User: How does a minibinder grip a site that offers a greasy helical face, an exposed strand edge and a few acidic side chains? The target is a putative restriction endonuclease domain-containing protein from Candidatus Nitrospira nitrosa.

Target: MAAPAVQIKRWTRREYDRMAEAGVLGPDERVELLEGEIVTMTPQQSPHSACIGLIDKALRQAFGPSYWIRIQLPLVVDPDSEPEPELAVVHGSPRDYVHEPPRTAV

Starting binder: RKWKIYKVLGARVIIPVDEEDEEEDEEIEKDMEEAGEAIKKAYEDKEEEDEELILQMSPELKAKFQKLFLKMVKKALQ

Backbone model:
């Protein structure tokens, strides 16, 4: 159990999106929203990059053209989480998500 | 409808699934970890630091990797 002598501000996904739109998050900062907390993403290493490339190719072959393989793009997981996973498979095309990122929950 | 997160060499891979199946998910995660270790082993023989394409993965290892992902995809689409 934790005694929160200090309350940590928890950001909603919508607040996070507004911060990004306003340019509050640095243009070179790689961040994502996890359970209300803005966290920095780990820098990629050579094995990590090669792995991403191989997974990308495998997913494109496995899922086919009805699916869009997203690379390090926002995904809405819940009201307080918008991670940017290295890879995410979503149904449809990029045009289907012009106005909002994909969501894992309906 | 639902989504599963798999980890391979630190990469988060999120794939849509119709229903969670703990037994199958554990098998897929084991296969993914094994594939990741195989990729890591093939890569360590070179130790490339730059954006050099170091996919010295043998055709056999590449095929195994694709099989593991195809298996996972087929389950997620059913």
């Amino acid at each position: 159990m934790a005694a929160p002598a200090v309350q940590i501000k928890r950001w909603t996904r919508r607040e996070y999106d507004r911060m990004a739109e306003a340019g509050v998050l640095g243009p070179d900062e790689r961040v994502e929203l996890l359970e209300g907390e803005i966290v920095t993403m780990t820098p990629q290493q050579s094995p990590h990059s090669a792995c991403i490339g191989l997974i990308d190719k495998a997913l494109r072959q496995a899922f086919g053209p009805s699916y869009w393989i997203r690379i390090q793009l926002p995904l809405v997981v819940d009201p307080d989480s918008e991670p940017e996973p290295e890879l995410a498979v979503v149904h449809g095309s990029p045009r289907d998500y012009v106005h909002e990122p994909p969501r894992t929950a309906v | 409808r639902k989504w599963k997160i798999y980890k391979v060499l630190g990469a988060r891979v999120i794939i849509p699934v119709d229903e969670e199946d703990e037994e199958e998910d554990e098998e897929i995660e084991k296969d993914m970890e094994e594939a990741g270790e195989a990729i890591k082993k093939a890569y360590e023989d070179k130790e490339e630091e730059d954006e050099e394409l170091i996919l010295q993965m043998s055709p056999e290892l590449k095929a195994k990797f694709q099989k593991l992902f195809l298996k996972m995809v087929k389950k997620a689409l059913q």

Reply: It has to cover the nonpolar surface while satisfying the polar groups it buries. Here the binder's second strand pairs with the target's strand at L87 and V89, and its third helix lies across the target's L54 to F63. All structures and binding effects here are computed predictions, not measurements.

User: Would you expect F69M to help this binder engage the target?

Reply: Yes, it should help, and it becomes the running best. In the third helix, F69 touches the target's I55 and A58, whereas methionine reaches A58, L59 and A62. A flexible nonpolar chain may follow this surface better than a rigid ring, though neighboring contacts also rearrange.

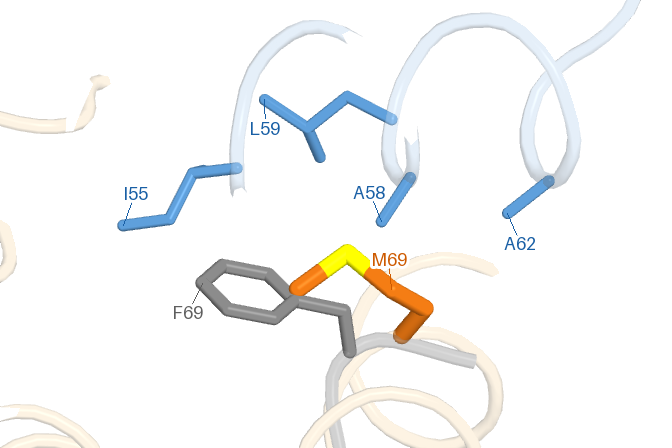
F69M beside target I55, A58, L59 and A62, with the old side chain gray, the new one orange and the target's residues blue. In every panel, a dashed line is a polar contact in that particular model; the text counts only contacts that most of the models share.

User: Can the W3R+R12Y+I14Y+L77P variant out-bind the running best?

Reply: No, it is predicted to fall far short, with no reliable placement on the target. It replaces W3, which rests on a hydrophobic patch around the target's L75, and R12, which forms salt bridges to the target's E32 and E86. It also enlarges strand residue 14 and puts proline in a helix. The blame cannot be divided.

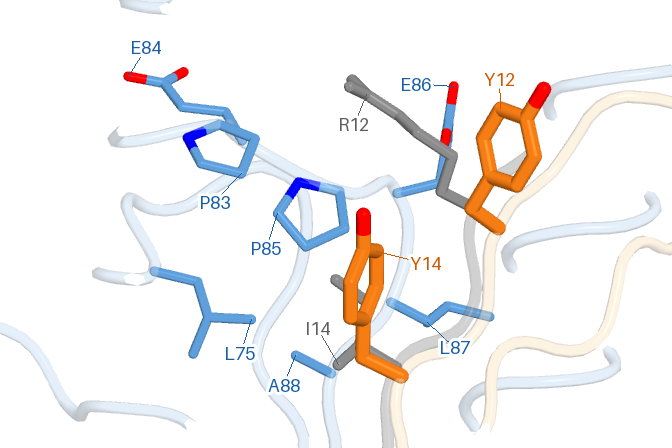
I14Y and R12Y near target L75 and P83 through A88.

User: Quick sanity check on R12E: gain, loss, or wash?

Reply: A large predicted loss, with no dependable bound structure. Besides its salt bridges, this second-strand arginine hydrogen-bonds to the target's E84 backbone and lies against P85. Glutamate probably turns attraction into repulsion.

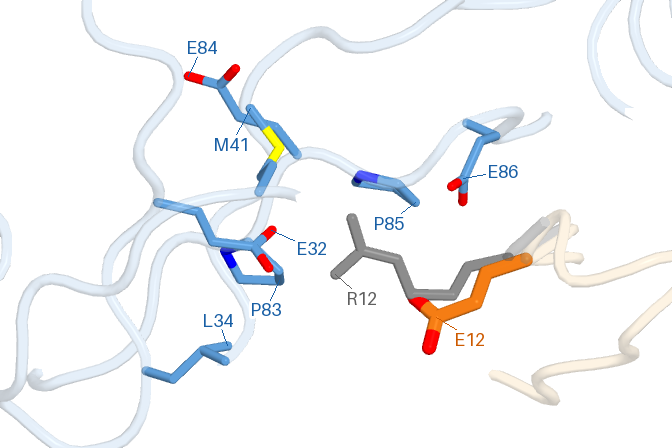
R12E near target E32, E84, P85 and E86.

User: Would you expect R1K to help?

Reply: No, predicted engagement seems unaffected, so R1 stays. At the binder's tip, arginine touches the target's A105, and lysine touches A105 and V106. Keeping the charge at a peripheral position plausibly alters little.

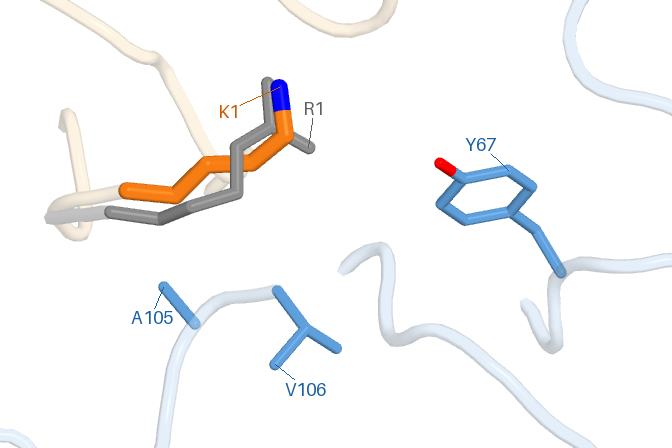
R1K near target A105 and V106.

User: Can R12Q out-bind the running best?

Reply: No, it falls far short in the prediction and finds no convincing position. Glutamine can hydrogen-bond but cannot form salt bridges with the target's E32 and E86, so merely avoiding a negative charge appears insufficient.

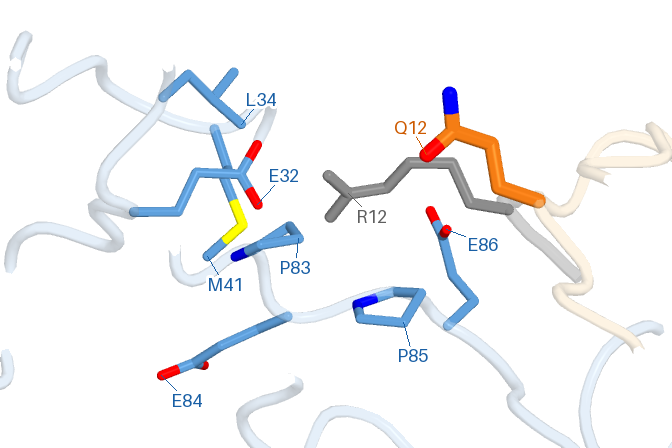
R12Q near target E32, E84 and E86.

User: Quick check on P16L: gain, loss, or wash?

Reply: A predicted loss. Proline, at the end of the binder's paired strand, sits against the target's V89. Leucine meets T104 instead, and binder I14 loses the target's A88. The compact ring may help keep the strand seated.

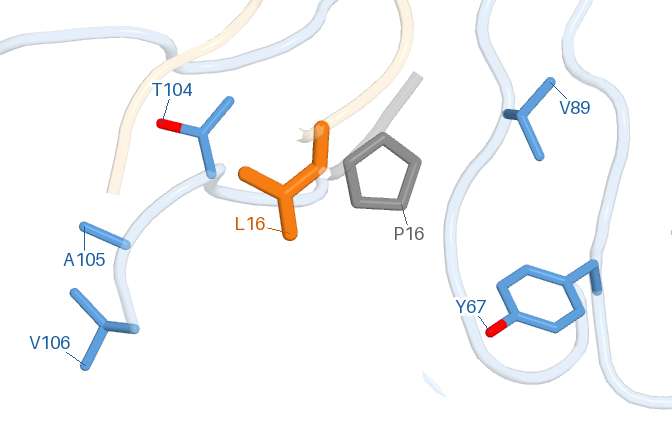
P16L near target V89 and T104.

User: Would you expect R12G to help engagement?

Reply: No, it should hinder it. Backbone hydrogen bonds to the target's E86 and L87 survive, but the salt bridges and the E84 and P85 contacts vanish. Those side-chain interactions seem to matter, though the contacts don't explain why glycine fares less badly than glutamine.

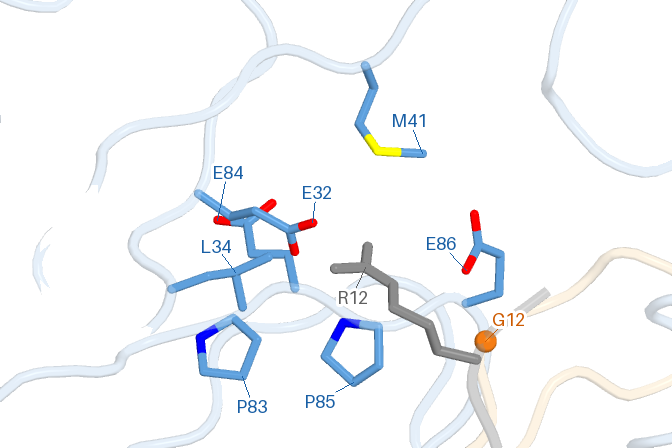
R12G near target E32, E84, P85 and E86.

User: Can A11H+M69W out-bind the running best?

Reply: No, it is expected to fall far short, and its placement is uncertain. Binder A11 sits close against the target's H48 and E86, while M69 fits along the target's helix. Either bulky ring could crowd its site.

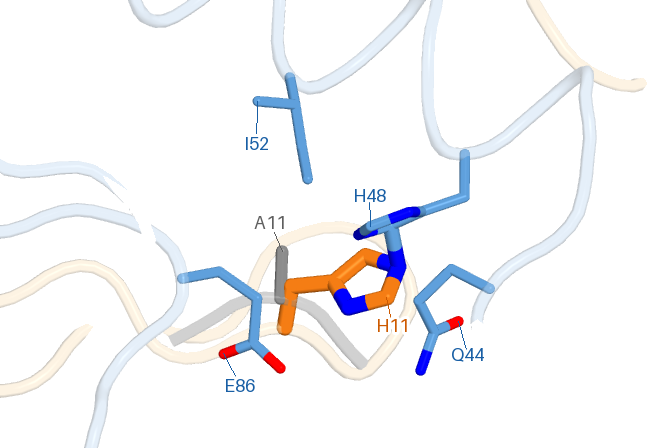
A11H near target H48 and E86.

User: K2R+V8L+I14Y+V73Y: gain, loss, or wash?

Reply: A predicted gain, and all four carry forward. Strand residue Y14 adds the target's P83 to its L75, P85 and A88 contacts, and in the third helix Y73 covers the target's A62 and F63, as valine did. In the first strand, L8 keeps the target's I55 but leaves C51, and R2 only grazes A105. Broader nonpolar coverage may help, but no change is isolated.

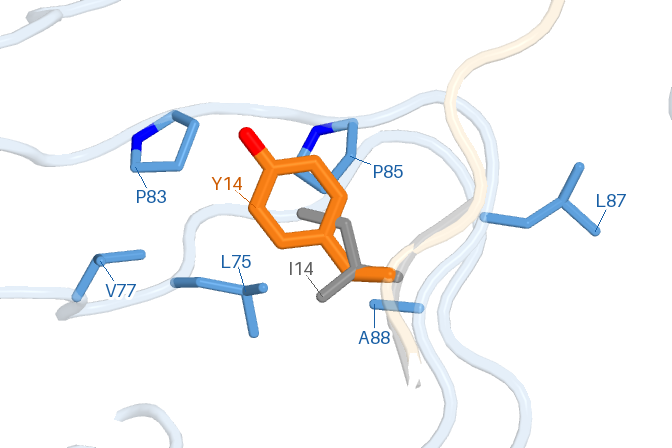
I14Y near target L75, P83, P85 and A88.

User: Would you expect R12V to help?

Reply: No, it should hinder engagement. Valine suits a strand and keeps backbone bonds to the target's E86 and L87, but it offers E32 and E86 no countercharge. Arginine's reach and charge again look important.

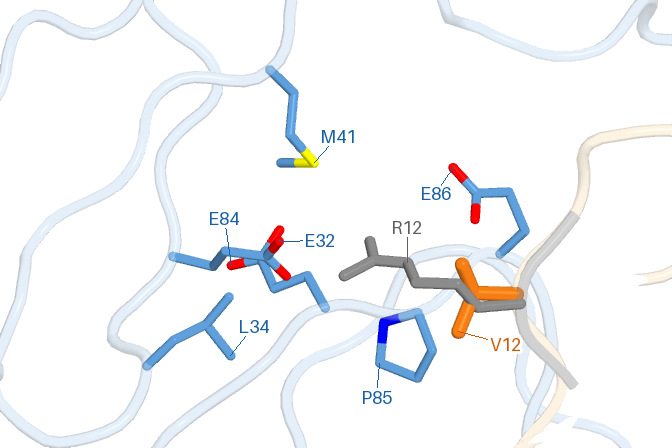
R12V near target E32, P85 and E86.

User: Can I5E+Y14I+P16I+F65Q out-bind the running best?

Reply: No, it falls short in the model, and the binder shifts. In the third helix, F65 covers the target's L54, I55 and A58, while glutamine makes no lasting contact. I14 loses the target's A88, I16 moves toward the target's L75, V90, R103 and T104, and position 5 engages nothing steadily either way. Uncovering the greasy helix is one plausible cost.

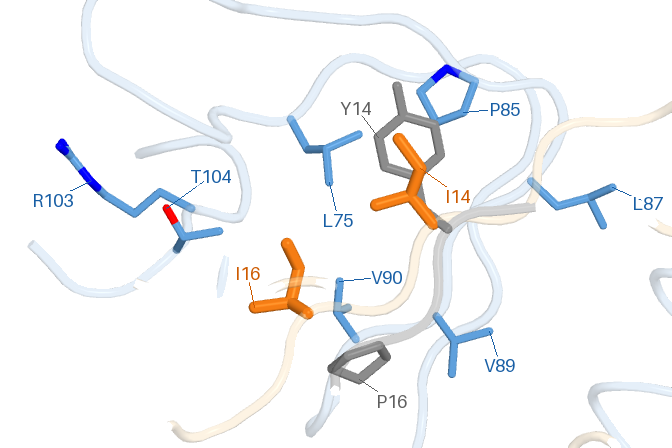
Y14I and P16I near target L75, P85, V89, V90, R103 and T104.

User: I15G: gain, loss, or wash?

Reply: A large predicted loss, leaving no trustworthy docking arrangement. Binder I15 spans the target's helix and strand by touching F63 and V89. Glycine probably leaves a hollow and loosens the binder's own strand.

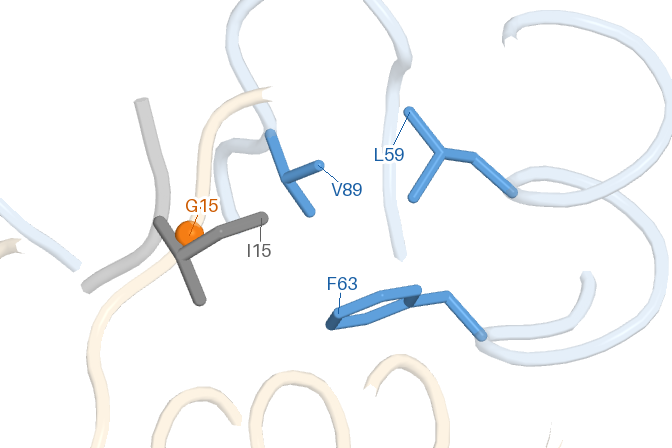
I15G laid onto the earlier design's pose, near target L59, F63 and V89.

User: Would you expect Y14V+M72L to help?

Reply: Yes, it should help greatly, and this is the new running best. V14 gives up the target's P83 but keeps L75, P85, A88 and the strand pairing. In the third helix, L72 touches the target's F63, as methionine did. Binder W3 gains the target's P102, and binder E51 gains A50. Valine's preference for strands may contribute, but the contacts don't explain so large a gain or separate the changes.

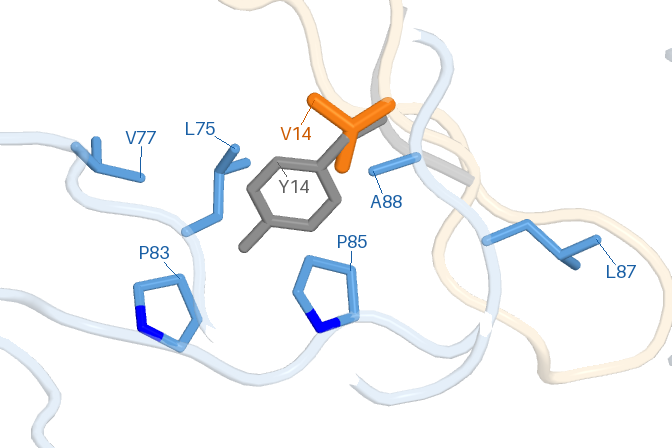
Y14V near target L75, P83, P85 and A88.

User: Can W3L+V14Y out-bind the running best?

Reply: No, it is predicted to fall far short, and the binder moves. In the first strand, W3 touches the target's L75, V77, V90, P102 and T104 and hydrogen-bonds to the V76 backbone. Leucine retains only L75 and T104, while Y14 adds T104. Since Y14 was tolerated earlier, losing the broad indole is a reasonable suspect, though restoring tyrosine may also cost.

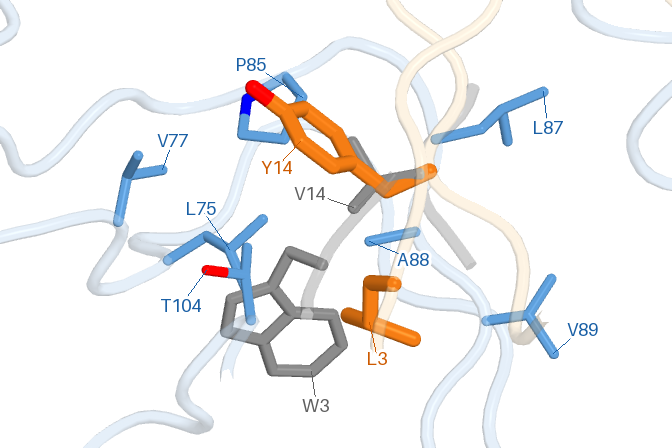
V14Y and W3L near target L75, V77, P85, A88 and T104.

User: Quick check on L77K: gain, loss, or wash?

Reply: A predicted wash, so L77 stays. At the end of the third helix, both side chains only brush the target's Y67. The position is probably exposed enough to accept a charge.

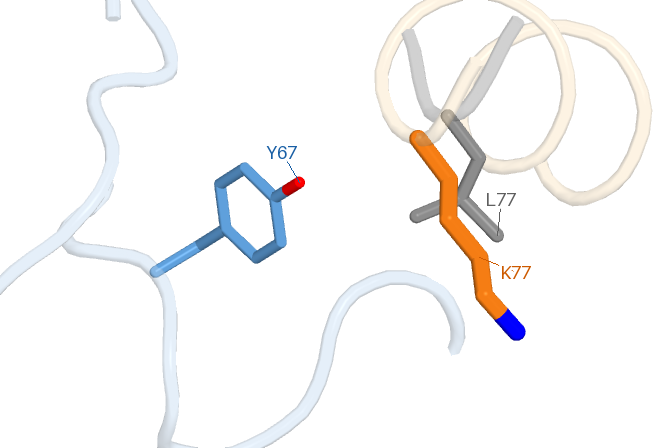
L77K near target Y67.

User: Would you expect V14I+E51R to help?

Reply: No, it should hinder engagement severely. I14 keeps the same target partners as valine. In the binder's second helix, E51 touches the target's A50, and arginine loses that contact. The charge reversal or the extra bulk at 14 could matter, but the contacts hardly account for the size of the drop.

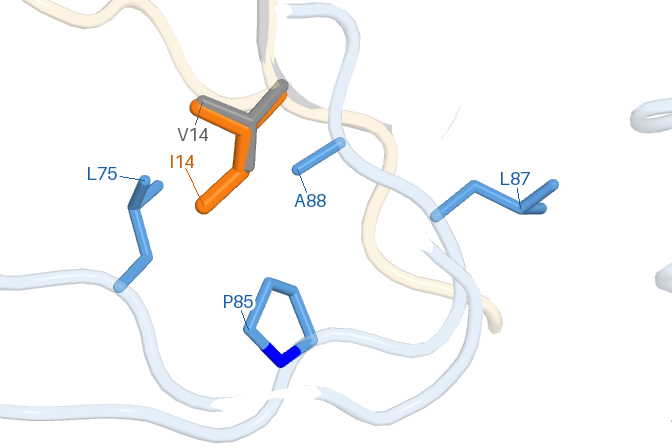
V14I near target L75, P85, L87 and A88.

User: Can L8V+L9T out-bind the running best?

Reply: No, the prediction puts it far short. Position 8 still touches the target's I55. In the adjoining loop, L9 rests on the target's C51, whereas threonine makes a backbone hydrogen bond with H48 instead. Valine at 8 served in earlier designs, so losing the nonpolar cover at 9 is the likelier cause, though it isn't isolated.

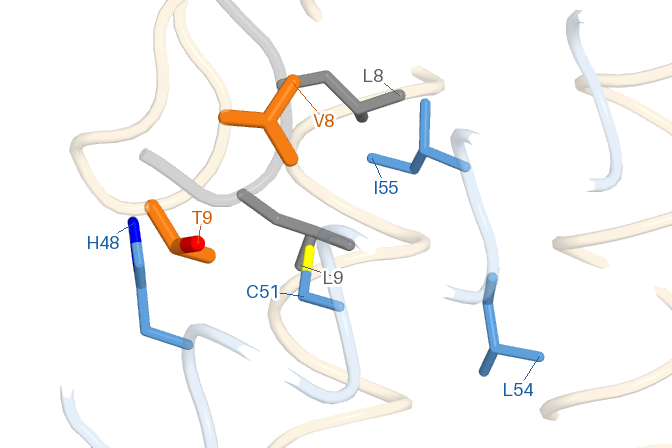
L9T and L8V near target H48, C51 and I55.

User: Which design comes out best overall?

Reply: The one from the Y14V+M72L round. It differs from the start by K2R+V8L+I14V+F69M+M72L+V73Y and is predicted to bind far better, with a confidently modelled interface.

Best design: RRWKIYKLLGARVVIPVDEEDEEEDEEIEKDMEEAGEAIKKAYEDKEEEDEELILQMSPELKAKFQKLMLKLYKKALQ

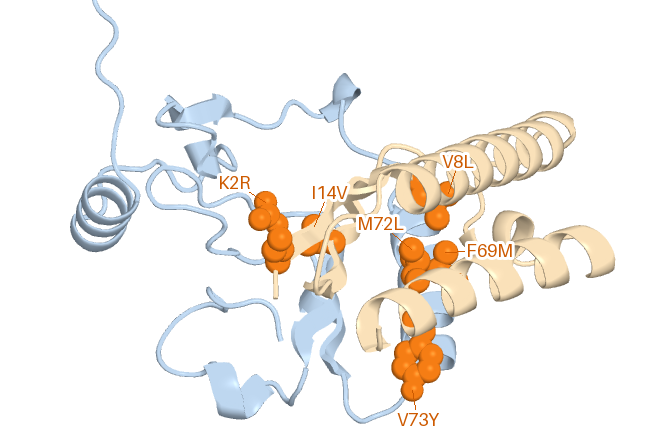
The whole final complex, with the target pale blue, the binder pale orange and side chains that differ from the start as orange spheres.

User: So what does this target want from a binder?

Reply: The predictions favor a strand paired with the target's L87 and V89, carrying arginine at 12 for the target's E32 and E86, isoleucine at 15 and proline at 16. Against the target's helical face they favor nonpolar side chains, including flexible methionine at 69.

With less certainty, because these changes came in groups, they favor tryptophan at 3, leucine at 9, small alanine at 11, valine at 14 and phenylalanine at 65, with L72 and Y73 over the target's F63. Binder positions 1 and 77 tolerate lysine.

They disfavor acidic or neutral replacements for R12 and glycine at 15. More tentatively, they warn against bulky rings at 11 and 69, arginine at 51, and polar residues at 9 and 65, where the binder covers the target's greasy helix.